# Shaping a Nanobody Interface on a Bet v I-Type Plant Protein

Target, the Bet v I/Major latex protein domain-containing protein from fabids, numbered sequentially: MALKGKLESVLELKSSPEKFLNPWKEQAHQVPNHSPTNIQGVHVHEGDWVTAGSIKVWNYTIDGRAEVFKEKIVFDDEKKILSIVGLEGDLFKIYKVYTVSWELKPKSQGSLAKVTL

Starting nanobody, also numbered sequentially along the chain: QVQLVESGGGPVEAGGSLRLSCAASGRISSSYLLAWFRQAPGKEREFLSVLFDLFGLISIADSVKGRFTMSRDPAKITVYLQMNGLKPEDTAVYYCAASLFFIFFLFLFLEHGFDWGQGTQVTVSS

This is the structural model for those sequences.
Amino acid sequence: MALKGKLESVLELKSSPEKFLNPWKEQAHQVPNHSPTNIQGVHVHEGDWVTAGSIKVWNYTIDGRAEVFKEKIVFDDEKKILSIVGLEGDLFKIYKVYTVSWELKPKSQGSLAKVTL
Amino acid sequence: QVQLVESGGGPVEAGGSLRLSCAASGRISSSYLLAWFRQAPGKEREFLSVLFDLFGLISIADSVKGRFTMSRDPAKITVYLQMNGLKPEDTAVYYCAASLFFIFFLFLFLEHGFDWGQGTQVTVSS
Repeated sequence: MALKGKLESVLELKSSPEKFLNPWKEQAHQVPNHSPTNIQGVHVHEGDWVTAGSIKVWNYTIDGRAEVFKEKIVFDDEKKILSIVGLEGDLFKIYKVYTVSWELKPKSQGSLAKVTL
Repeated sequence: QVQLVESGGGPVEAGGSLRLSCAASGRISSSYLLAWFRQAPGKEREFLSVLFDLFGLISIADSVKGRFTMSRDPAKITVYLQMNGLKPEDTAVYYCAASLFFIFFLFLFLEHGFDWGQGTQVTVSS
């Protein structure tokens, strides 16, 4: 995947946009139950688990590092775009700004995910 | 803990082929995706390929598309990187990496979001 200023990637998926996005949109509170060693917890800082603009805090361990990441989601169900806007966390020791946008487009079989960092 | 052990590296002549293997063990599950990266001397780690069965996600970097193929043995927790048409520029330590899907969704291909193996050296001579 060639870079064009901002980091962009296009991923091919066999799943539909809804199947790919729904776990993130609706089931984040269940993620620690599936991998408690790596995700110690997720909690709602402001709002709720499903409403766009709500703020969640993740406590996680990757490669021996225990870290924190605070984010809010913005989603457009019509266009199938989900954006994760980083607010605070250990990641900001490396980056000044962090926003990930996932744009899903259906295909006859599966979907394409365009992701911009 | 997830443990990743790479094998299959070594010296090879230009134009040759190698197949790398990564054995994943520990608390790995269907919620993990697996990836290959490489790091040439004096350079940053470079993403090569990723595989995640749950959504049928497979991607390979443009720099190696057509020459490298990632695959997996569904009966084992083992992934492979088939490398054909090797060039001296492919000389590097090759790493297997793993990430939970939700972590990948946040951090993508950034090495910050992966658990890492120790690597296997590939040296391509001409």

All structures and binding effects described here were computed, not measured, and any of them could be wrong.

## The long CDR3 loop and its CDR1 neighbor

The first round combined Y32L in CDR1 with I103P and L108I in CDR3. The binder's Tyr32 only grazed the target's Ser35 and Asn38, both in a loop. Ile103 lay against the target's Ile39, and Leu108 sat among Val100, Trp102, Val115 and Leu117 on the target's strands. The triple replacement was predicted to destabilize the complex strongly, so the starting design remained the running best. The model gave no reliable placement for the new side chains. One plausible contributor is Pro103, since proline stiffens a loop and has no backbone NH to offer, but the three replacements cannot be separated.

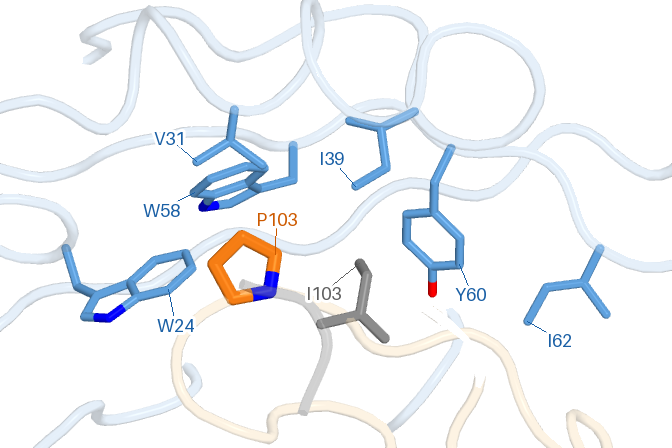
I103P in CDR3, with the old side chain gray, the new one orange, and the target's Trp24, Val31, Ile39, Trp58, Tyr60 and Ile62 in blue. Each close-up shows one of several predicted models, with close polar atoms joined by dashes; the description keeps to bonds found in a majority of the models.

The next round brought L106D, F114H and D115R, all in CDR3. The binder's Leu106 pressed against the target's Trp24, Phe69 and Ile84, while its backbone hydrogen-bonded to Tyr98. Phe114 and Asp115 had no lasting contact with the target. Together the replacements were expected to give a weaker binder, and the running best stood. No trustworthy pose emerged, but an acidic side chain is probably a poor substitute for leucine among such nonpolar neighbors.

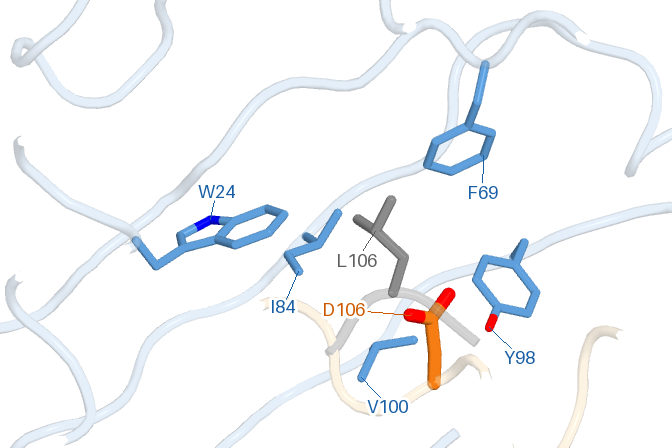
L106D, with the variant laid onto the earlier design's pose, near the target's Trp24, Phe69, Ile84, Tyr98 and Val100.

## The CDR2 edge

In this round I28N and S30D changed CDR1, and I58S changed CDR2. Neither Ile28 nor Ser30 held a steady contact, and the binder's Ile58 merely brushed the target's Glu12, on a strand. The trio was predicted to be beneficial and became the new running best. Ser58 now shared a backbone-to-backbone hydrogen bond with Glu12, while the binder's Leu57 reached the target's Phe20 and His112 settled against Glu67. Asn28 and Asp30 still touched nothing steadily. A small polar residue may suit the spot beside charged Glu12 better than greasy isoleucine, though the gain belongs to the three together.

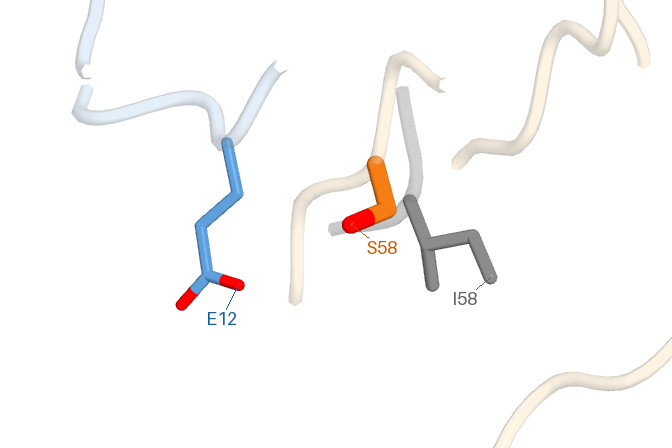
I58S in CDR2, beside the target's Glu12.

Two replacements followed: G56M in CDR2 and F109N in CDR3. The backbone of Gly56 was hydrogen-bonded to the backbone of the target's Lys14, in a loop, and the binder's Phe109 rested on the target's Ser9 and Leu11. This pair was predicted to be strongly deleterious, leaving the running best unchanged. The variant's contacts could not be modelled dependably. Glycine can adopt backbone shapes that other residues resist, so a side chain at position 56 may have disturbed the pairing with Lys14.

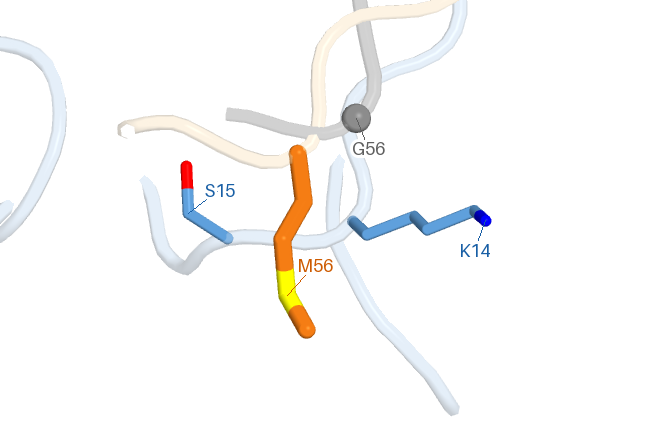
G56M in CDR2, beside the target's Lys14 and Ser15.

The same glycine was replaced again in the following round, as G56N, together with S59R in CDR2 and F107L in CDR3. Besides Gly56's bond to Lys14, the side chain of Ser59 hydrogen-bonded to the backbone of the target's Val10 and touched Leu11. The binder's Phe107 lay against Tyr60, Leu91 and Tyr98. A much weaker binder was expected, and the running best was kept. The new contacts stayed unresolved. Leu107 lacks the flat aromatic ring that Phe107 offered the two tyrosines, which may be part of the cause.

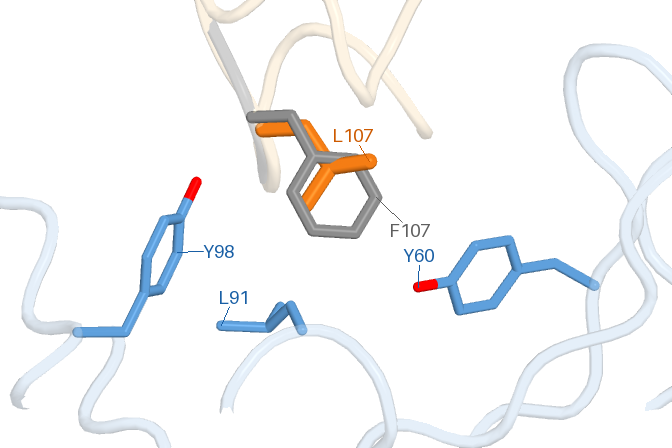
F107L in CDR3, near the target's Tyr60, Leu91 and Tyr98.

## CDR1 against the target's 34–38 loop

Next came S31N in CDR1 with L100P and E111K in CDR3. Ser31 and Glu111 had no steady partner, whereas the binder's Leu100 lay on the target's Ser35 and Asn38. The combination was predicted to stabilize the complex, and all three replacements were carried forward. Asn31 formed backbone and side-chain hydrogen bonds to the backbone of the target's His34, plus a bond from its own backbone to Ser35. Pro100 sat on Asn38 and Ile62, and the binder's Asp30, present since an earlier round, now hydrogen-bonded to Thr37. Some packing by Leu57, Leu106 and His112 was lost. The polar side chain of Asn31 seems well matched to this hydrogen-bonding loop, but no replacement was tested alone.

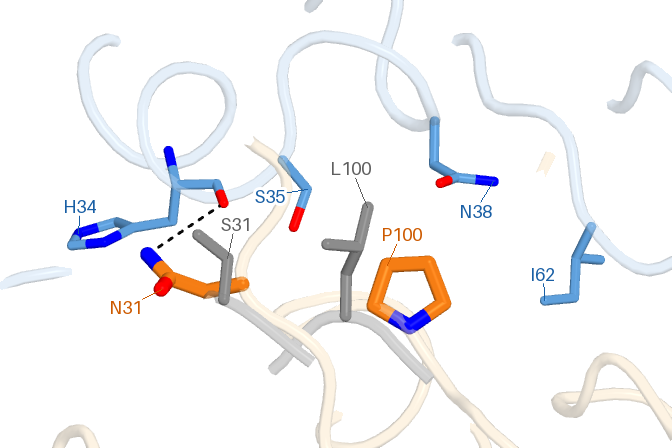
L100P and S31N, near the target's His34, Ser35, Asn38 and Ile62.

L54F and S58T, both in CDR2, made up the next round. The binder's Leu54 lightly brushed Ser15 and His34 of the target, and Ser58 held its backbone pairing with Glu12. The pair was predicted to be deleterious, and the running best stayed in place. Phe54 reached the target's Lys19 and Thr58 preserved the bond to Glu12, yet Asp30 lost its contacts with Ser35 and Thr37. The loss of those polar contacts may have outweighed the new packing; it cannot be assigned to either replacement.

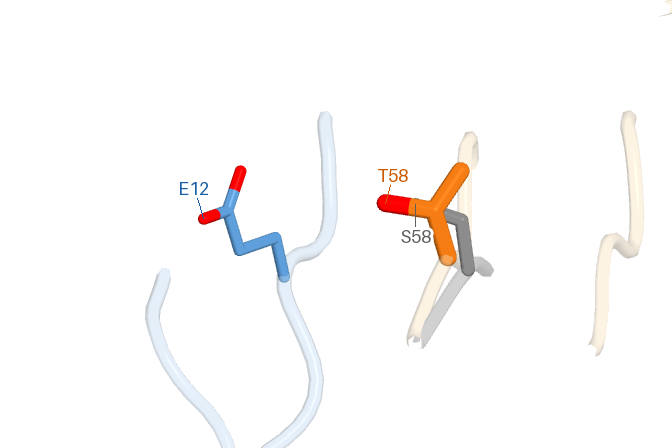
S58T in CDR2, beside the target's Glu12.

Another round paired N28W in CDR1 with L57V in CDR2. By now the binder's Asn28 touched the target's Thr37, and Leu57 was set against Leu11 and Leu13 on a strand. The expected result was a weaker binder, so the running best did not change. Val57 kept both leucine contacts, but Trp28 found no steady partner and Asp30 again let go of Ser35 and Thr37. A large aromatic group at position 28 may have disturbed its CDR1 neighbor.

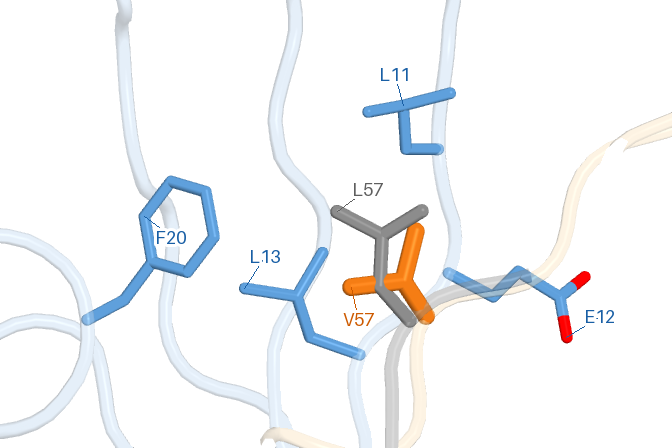
L57V in CDR2, near the target's Leu11, Glu12, Leu13 and Phe20.

## The aromatic center of CDR3

Three CDR3 replacements came next: F105V, L110I and G113E. The binder's Phe105 was surrounded by the target's Phe20, Trp24, Leu82, Ile84 and Trp102, with a backbone hydrogen bond to Trp102. Leu110 touched Tyr95, Tyr98 and Leu117, while Gly113 skimmed past Ile62. The set was predicted to destabilize the complex, and the running best held. The binder shifted, and Val105 kept only Trp24, Trp102 and the backbone bond. Valine is smaller than phenylalanine and probably filled this greasy site less well.

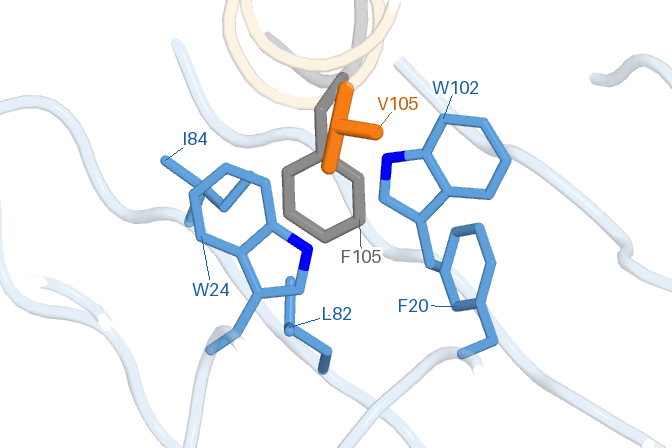
F105V in CDR3, near the target's Phe20, Trp24, Leu82, Ile84 and Trp102.

F105G then appeared alongside F102L, also in CDR3, and G56R in CDR2. Phe105 and Gly56 had the contacts already described; the binder's Phe102 nestled against the target's Trp24, Val31, Ile39 and Trp58. This triple was predicted to be severely deleterious and was not carried forward. The pose moved, Gly105 was left with glancing contacts, and Arg56 lay against Lys14 without the former backbone bond. Leu102 kept Trp24 and Val31 and added Pro23. Without a side chain, Gly105 could not fill the space Phe105 had occupied, a likely contributor to the drop.

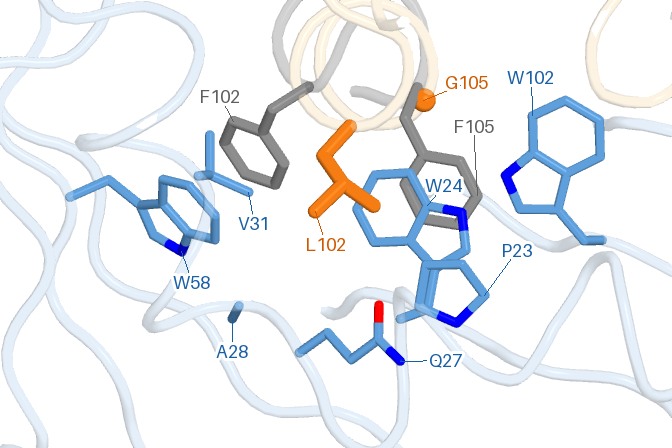
F102L and F105G, near the target's Pro23, Trp24, Gln27, Ala28, Val31, Trp58 and Trp102.

F102L returned in the next round, now with G56D and P100L. Before the change, the binder's Pro100 rested on the target's Asn38 and Ile62, Gly56 paired with Lys14, and Phe102 occupied its aromatic patch. The model expected a far weaker binder, and the running best survived. Asp56 gained a salt bridge with Lys14 but lost the backbone pairing; Leu100 moved to His34 and Ser35, and Leu102 no longer met Ile39 or Trp58. The attraction between opposite charges at Lys14 evidently did not make up for the other changes in this prediction.

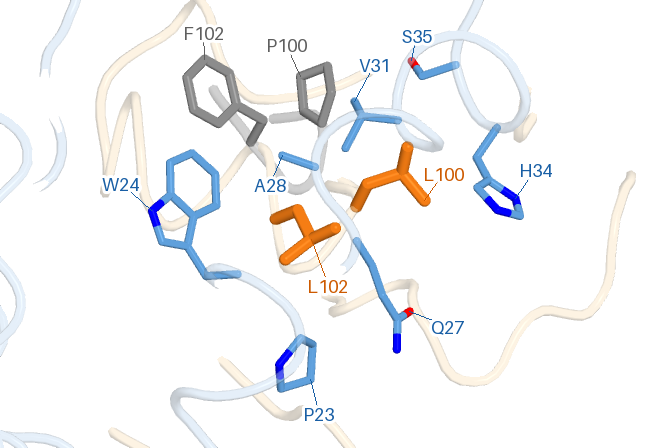
F102L and P100L, near the target's Pro23, Trp24, Gln27, Ala28, Val31, His34 and Ser35.

The following round tried F105W, L110P and F114L in CDR3. Phe105 and Leu110 began with the contacts given above, and the binder's Phe114 barely met Ile62 and Asp63. The complex was predicted to be greatly destabilized, so the running best was retained. Trp105 kept every listed contact of Phe105, so those contacts do not explain the drop. Pro110, however, lost its hold on Tyr95, Tyr98 and Leu117, and proline's rigidity may have contributed.

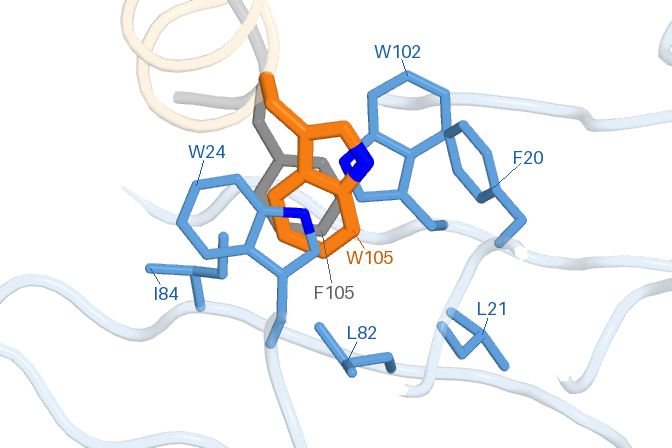
F105W in CDR3, near the target's Phe20, Leu21, Trp24, Leu82, Ile84 and Trp102.

A pair of CDR3 replacements, F102L and F104V, was examined next. Phe102 sat against Trp24, Val31, Ile39 and Trp58, and the binder's Phe104 against the target's Leu11 and Trp102. The pair was predicted to be strongly deleterious, and the running best remained. No dependable pose was available for the variant. Both replacements remove an aromatic ring that faced a tryptophan, which may have weakened the packing.

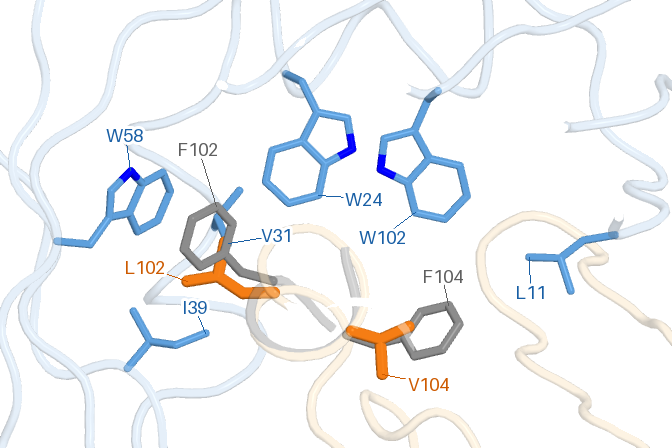
F102L and F104V, near the target's Leu11, Trp24, Val31, Ile39, Trp58 and Trp102.

## The polar and charged rim

D30S in CDR1 was combined with H112R in CDR3. The binder's Asp30 hydrogen-bonded to Thr37 and to the backbone of Asn38, and touched Ser35 and Pro36. His112 hydrogen-bonded to the target's Arg65 and Glu67. The predicted effect was neutral, and the running best was kept. Ser30 lost the steady contacts of Asp30, while Arg112 formed a salt bridge with Glu67 despite lying near the like-charged Arg65. That new attraction may have offset the losses in CDR1.

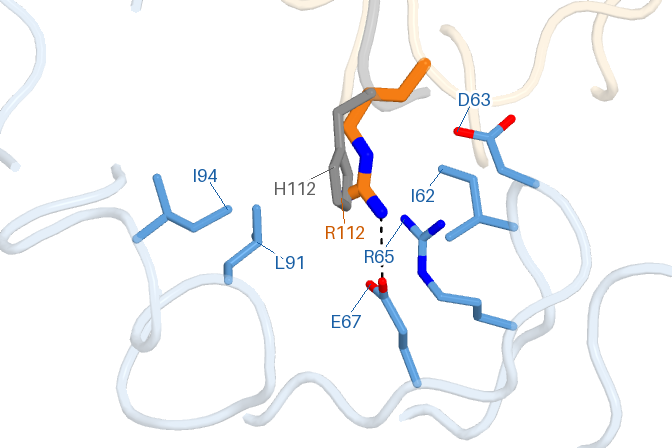
H112R in CDR3, near the target's Ile62, Asp63, Arg65, Glu67, Leu91 and Ile94.

F102Y, L106Q and F109Y formed the next CDR3 set. Phe102 still held its patch around Trp24; the binder's Leu106 touched Phe69 and Tyr98, with its backbone bonded to Tyr98; and Phe109 rested on Ser9 and Leu11. These replacements were expected to produce a much weaker binder, and none was adopted. Their contacts could not be modelled with confidence. All three add polar groups where the old side chains were nonpolar, a likely burden in a greasy interface.

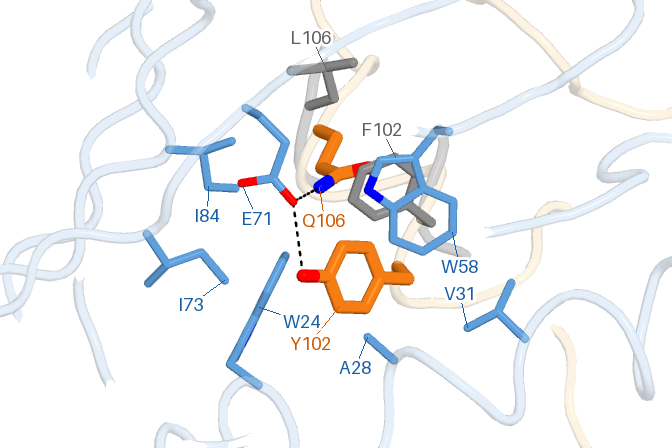
F102Y and L106Q, near the target's Trp24, Ala28, Val31, Trp58, Glu71, Ile73 and Ile84.

One further round joined L57I in CDR2 to D115M in CDR3. Leu57 touched Leu11 and Leu13, while the side chain of Asp115 hydrogen-bonded to the backbone of the target's Asp63 despite the nearby like charge. Little change in binding was predicted, and the running best stayed as it was. Ile57 kept Leu13 but lost Leu11; Met115 packed against Ile62 and Asp63. Relief from the like-charge contact and the added packing may have balanced the lost hydrogen bond.

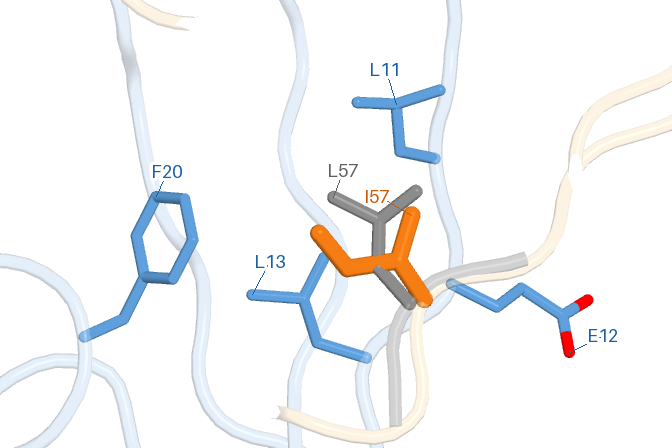
L57I in CDR2, near the target's Leu11, Glu12, Leu13 and Phe20.

## CDR1 and the Glu12 strand

L33M in CDR1 was tried together with S58T in CDR2. The binder's Leu33 had no steady target contact, and Ser58 was paired through its backbone with Glu12. The two were predicted to be beneficial, and both entered the new running best. Met33 still touched nothing steadily, and Thr58 kept the same backbone bond. Elsewhere, Asp30 gained a hydrogen bond to Ser35, Phe102 met His34 and Ile103 met Asn38, while Asn31 lost its backbone pairing with His34. These mixed shifts do not clearly explain the gain.

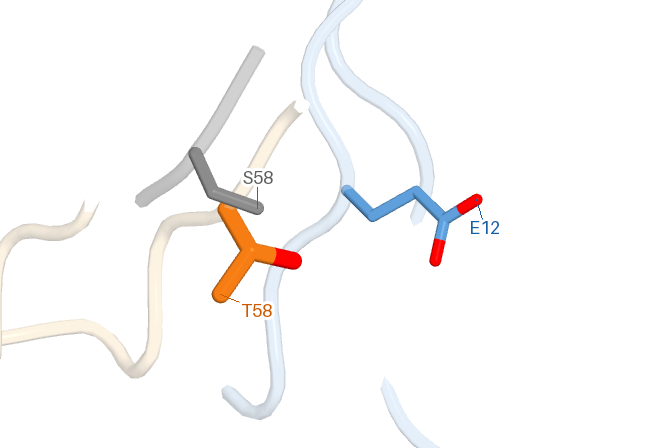
S58T in CDR2, beside the target's Glu12.

D30N and Y32F, both in CDR1, were then compared with that design. Asp30 hydrogen-bonded to Ser35, Thr37 and the backbone of Asn38, whereas Tyr32 only skimmed Asn38. The pair was predicted to destabilize the complex strongly, and the running best was unchanged. Asn30 lost those contacts, and Phe32 still just skimmed Asn38. Removing the negative charge of Asp30 may have hurt, but D30S lost similar contacts in a round predicted to be neutral, so the size of this drop is not fully explained.

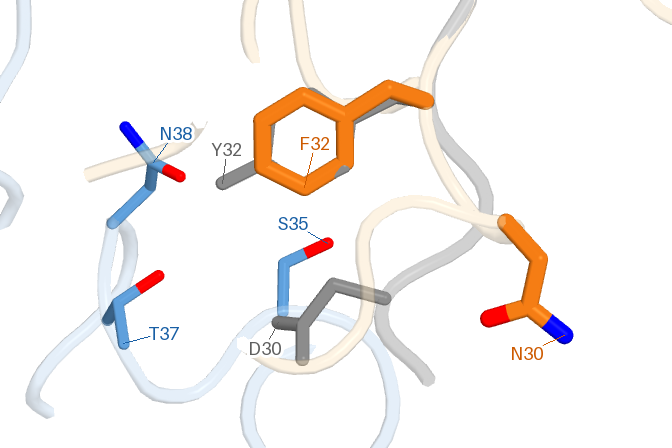
D30N and Y32F, with the old binder laid onto the new pose, near the target's Ser35, Thr37 and Asn38.

The overall best design is therefore the one that adopted L33M and S58T: QVQLVESGGGPVEAGGSLRLSCAASGRNSDNYMLAWFRQAPGKEREFLSVLFDLFGLTSIADSVKGRFTMSRDPAKITVYLQMNGLKPEDTAVYYCAASPFFIFFLFLFLKHGFDWGQGTQVTVSS

It is predicted to be a far stronger binder than the starting nanobody. Relative to that start it carries I28N, S30D, S31N, L33M, I58T, L100P and E111K. In its moderately confident model, Lys111 also forms a salt bridge with the target's Glu67.

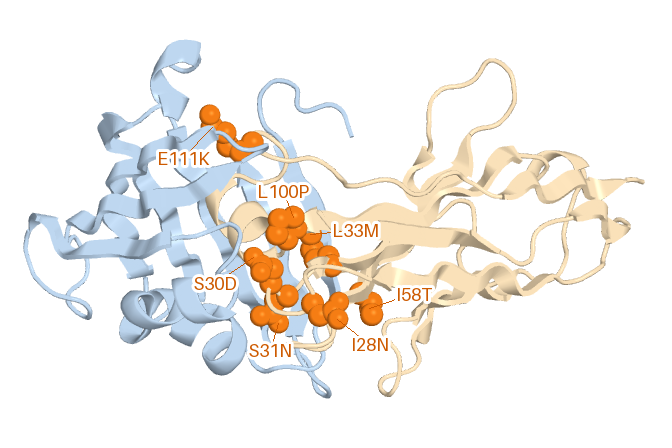
The whole final complex, with the target pale blue, the binder pale orange, and the side chains that differ from the start shown as orange spheres.

## What this target wants from a binder

The predictions favor a greasy, largely aromatic CDR3. Phe102 and Phe105 appear central: they sit around Trp24, and every round that replaced either was predicted to be deleterious, always with companion changes. Phe104, Phe107 and Phe109 are also best kept aromatic and nonpolar on present evidence. Leu106 favors a nonpolar side chain, since both rounds that made it polar fared worse, and Leu110 is safer left alone.

In CDR2, the predictions favor glycine at position 56, where methionine, asparagine, arginine and aspartate all appeared in strongly deleterious combinations. Position 57 calls for an aliphatic side chain against Leu11 and Leu13; isoleucine appeared in a neutral round, valine in a worse one. Position 58 favors a small polar residue beside Glu12. Threonine is in the best design, but its mixed record leaves its own contribution uncertain.

Around the 34–38 loop, the predictions favor polar CDR1 residues, particularly Asp30 and Asn31, though Asp30's importance is less settled. Pro100 and Lys111 belong to the favored combination without having been isolated. The main things to avoid are shrinking the aromatic center, placing polar groups within it, and adding a side chain at Gly56.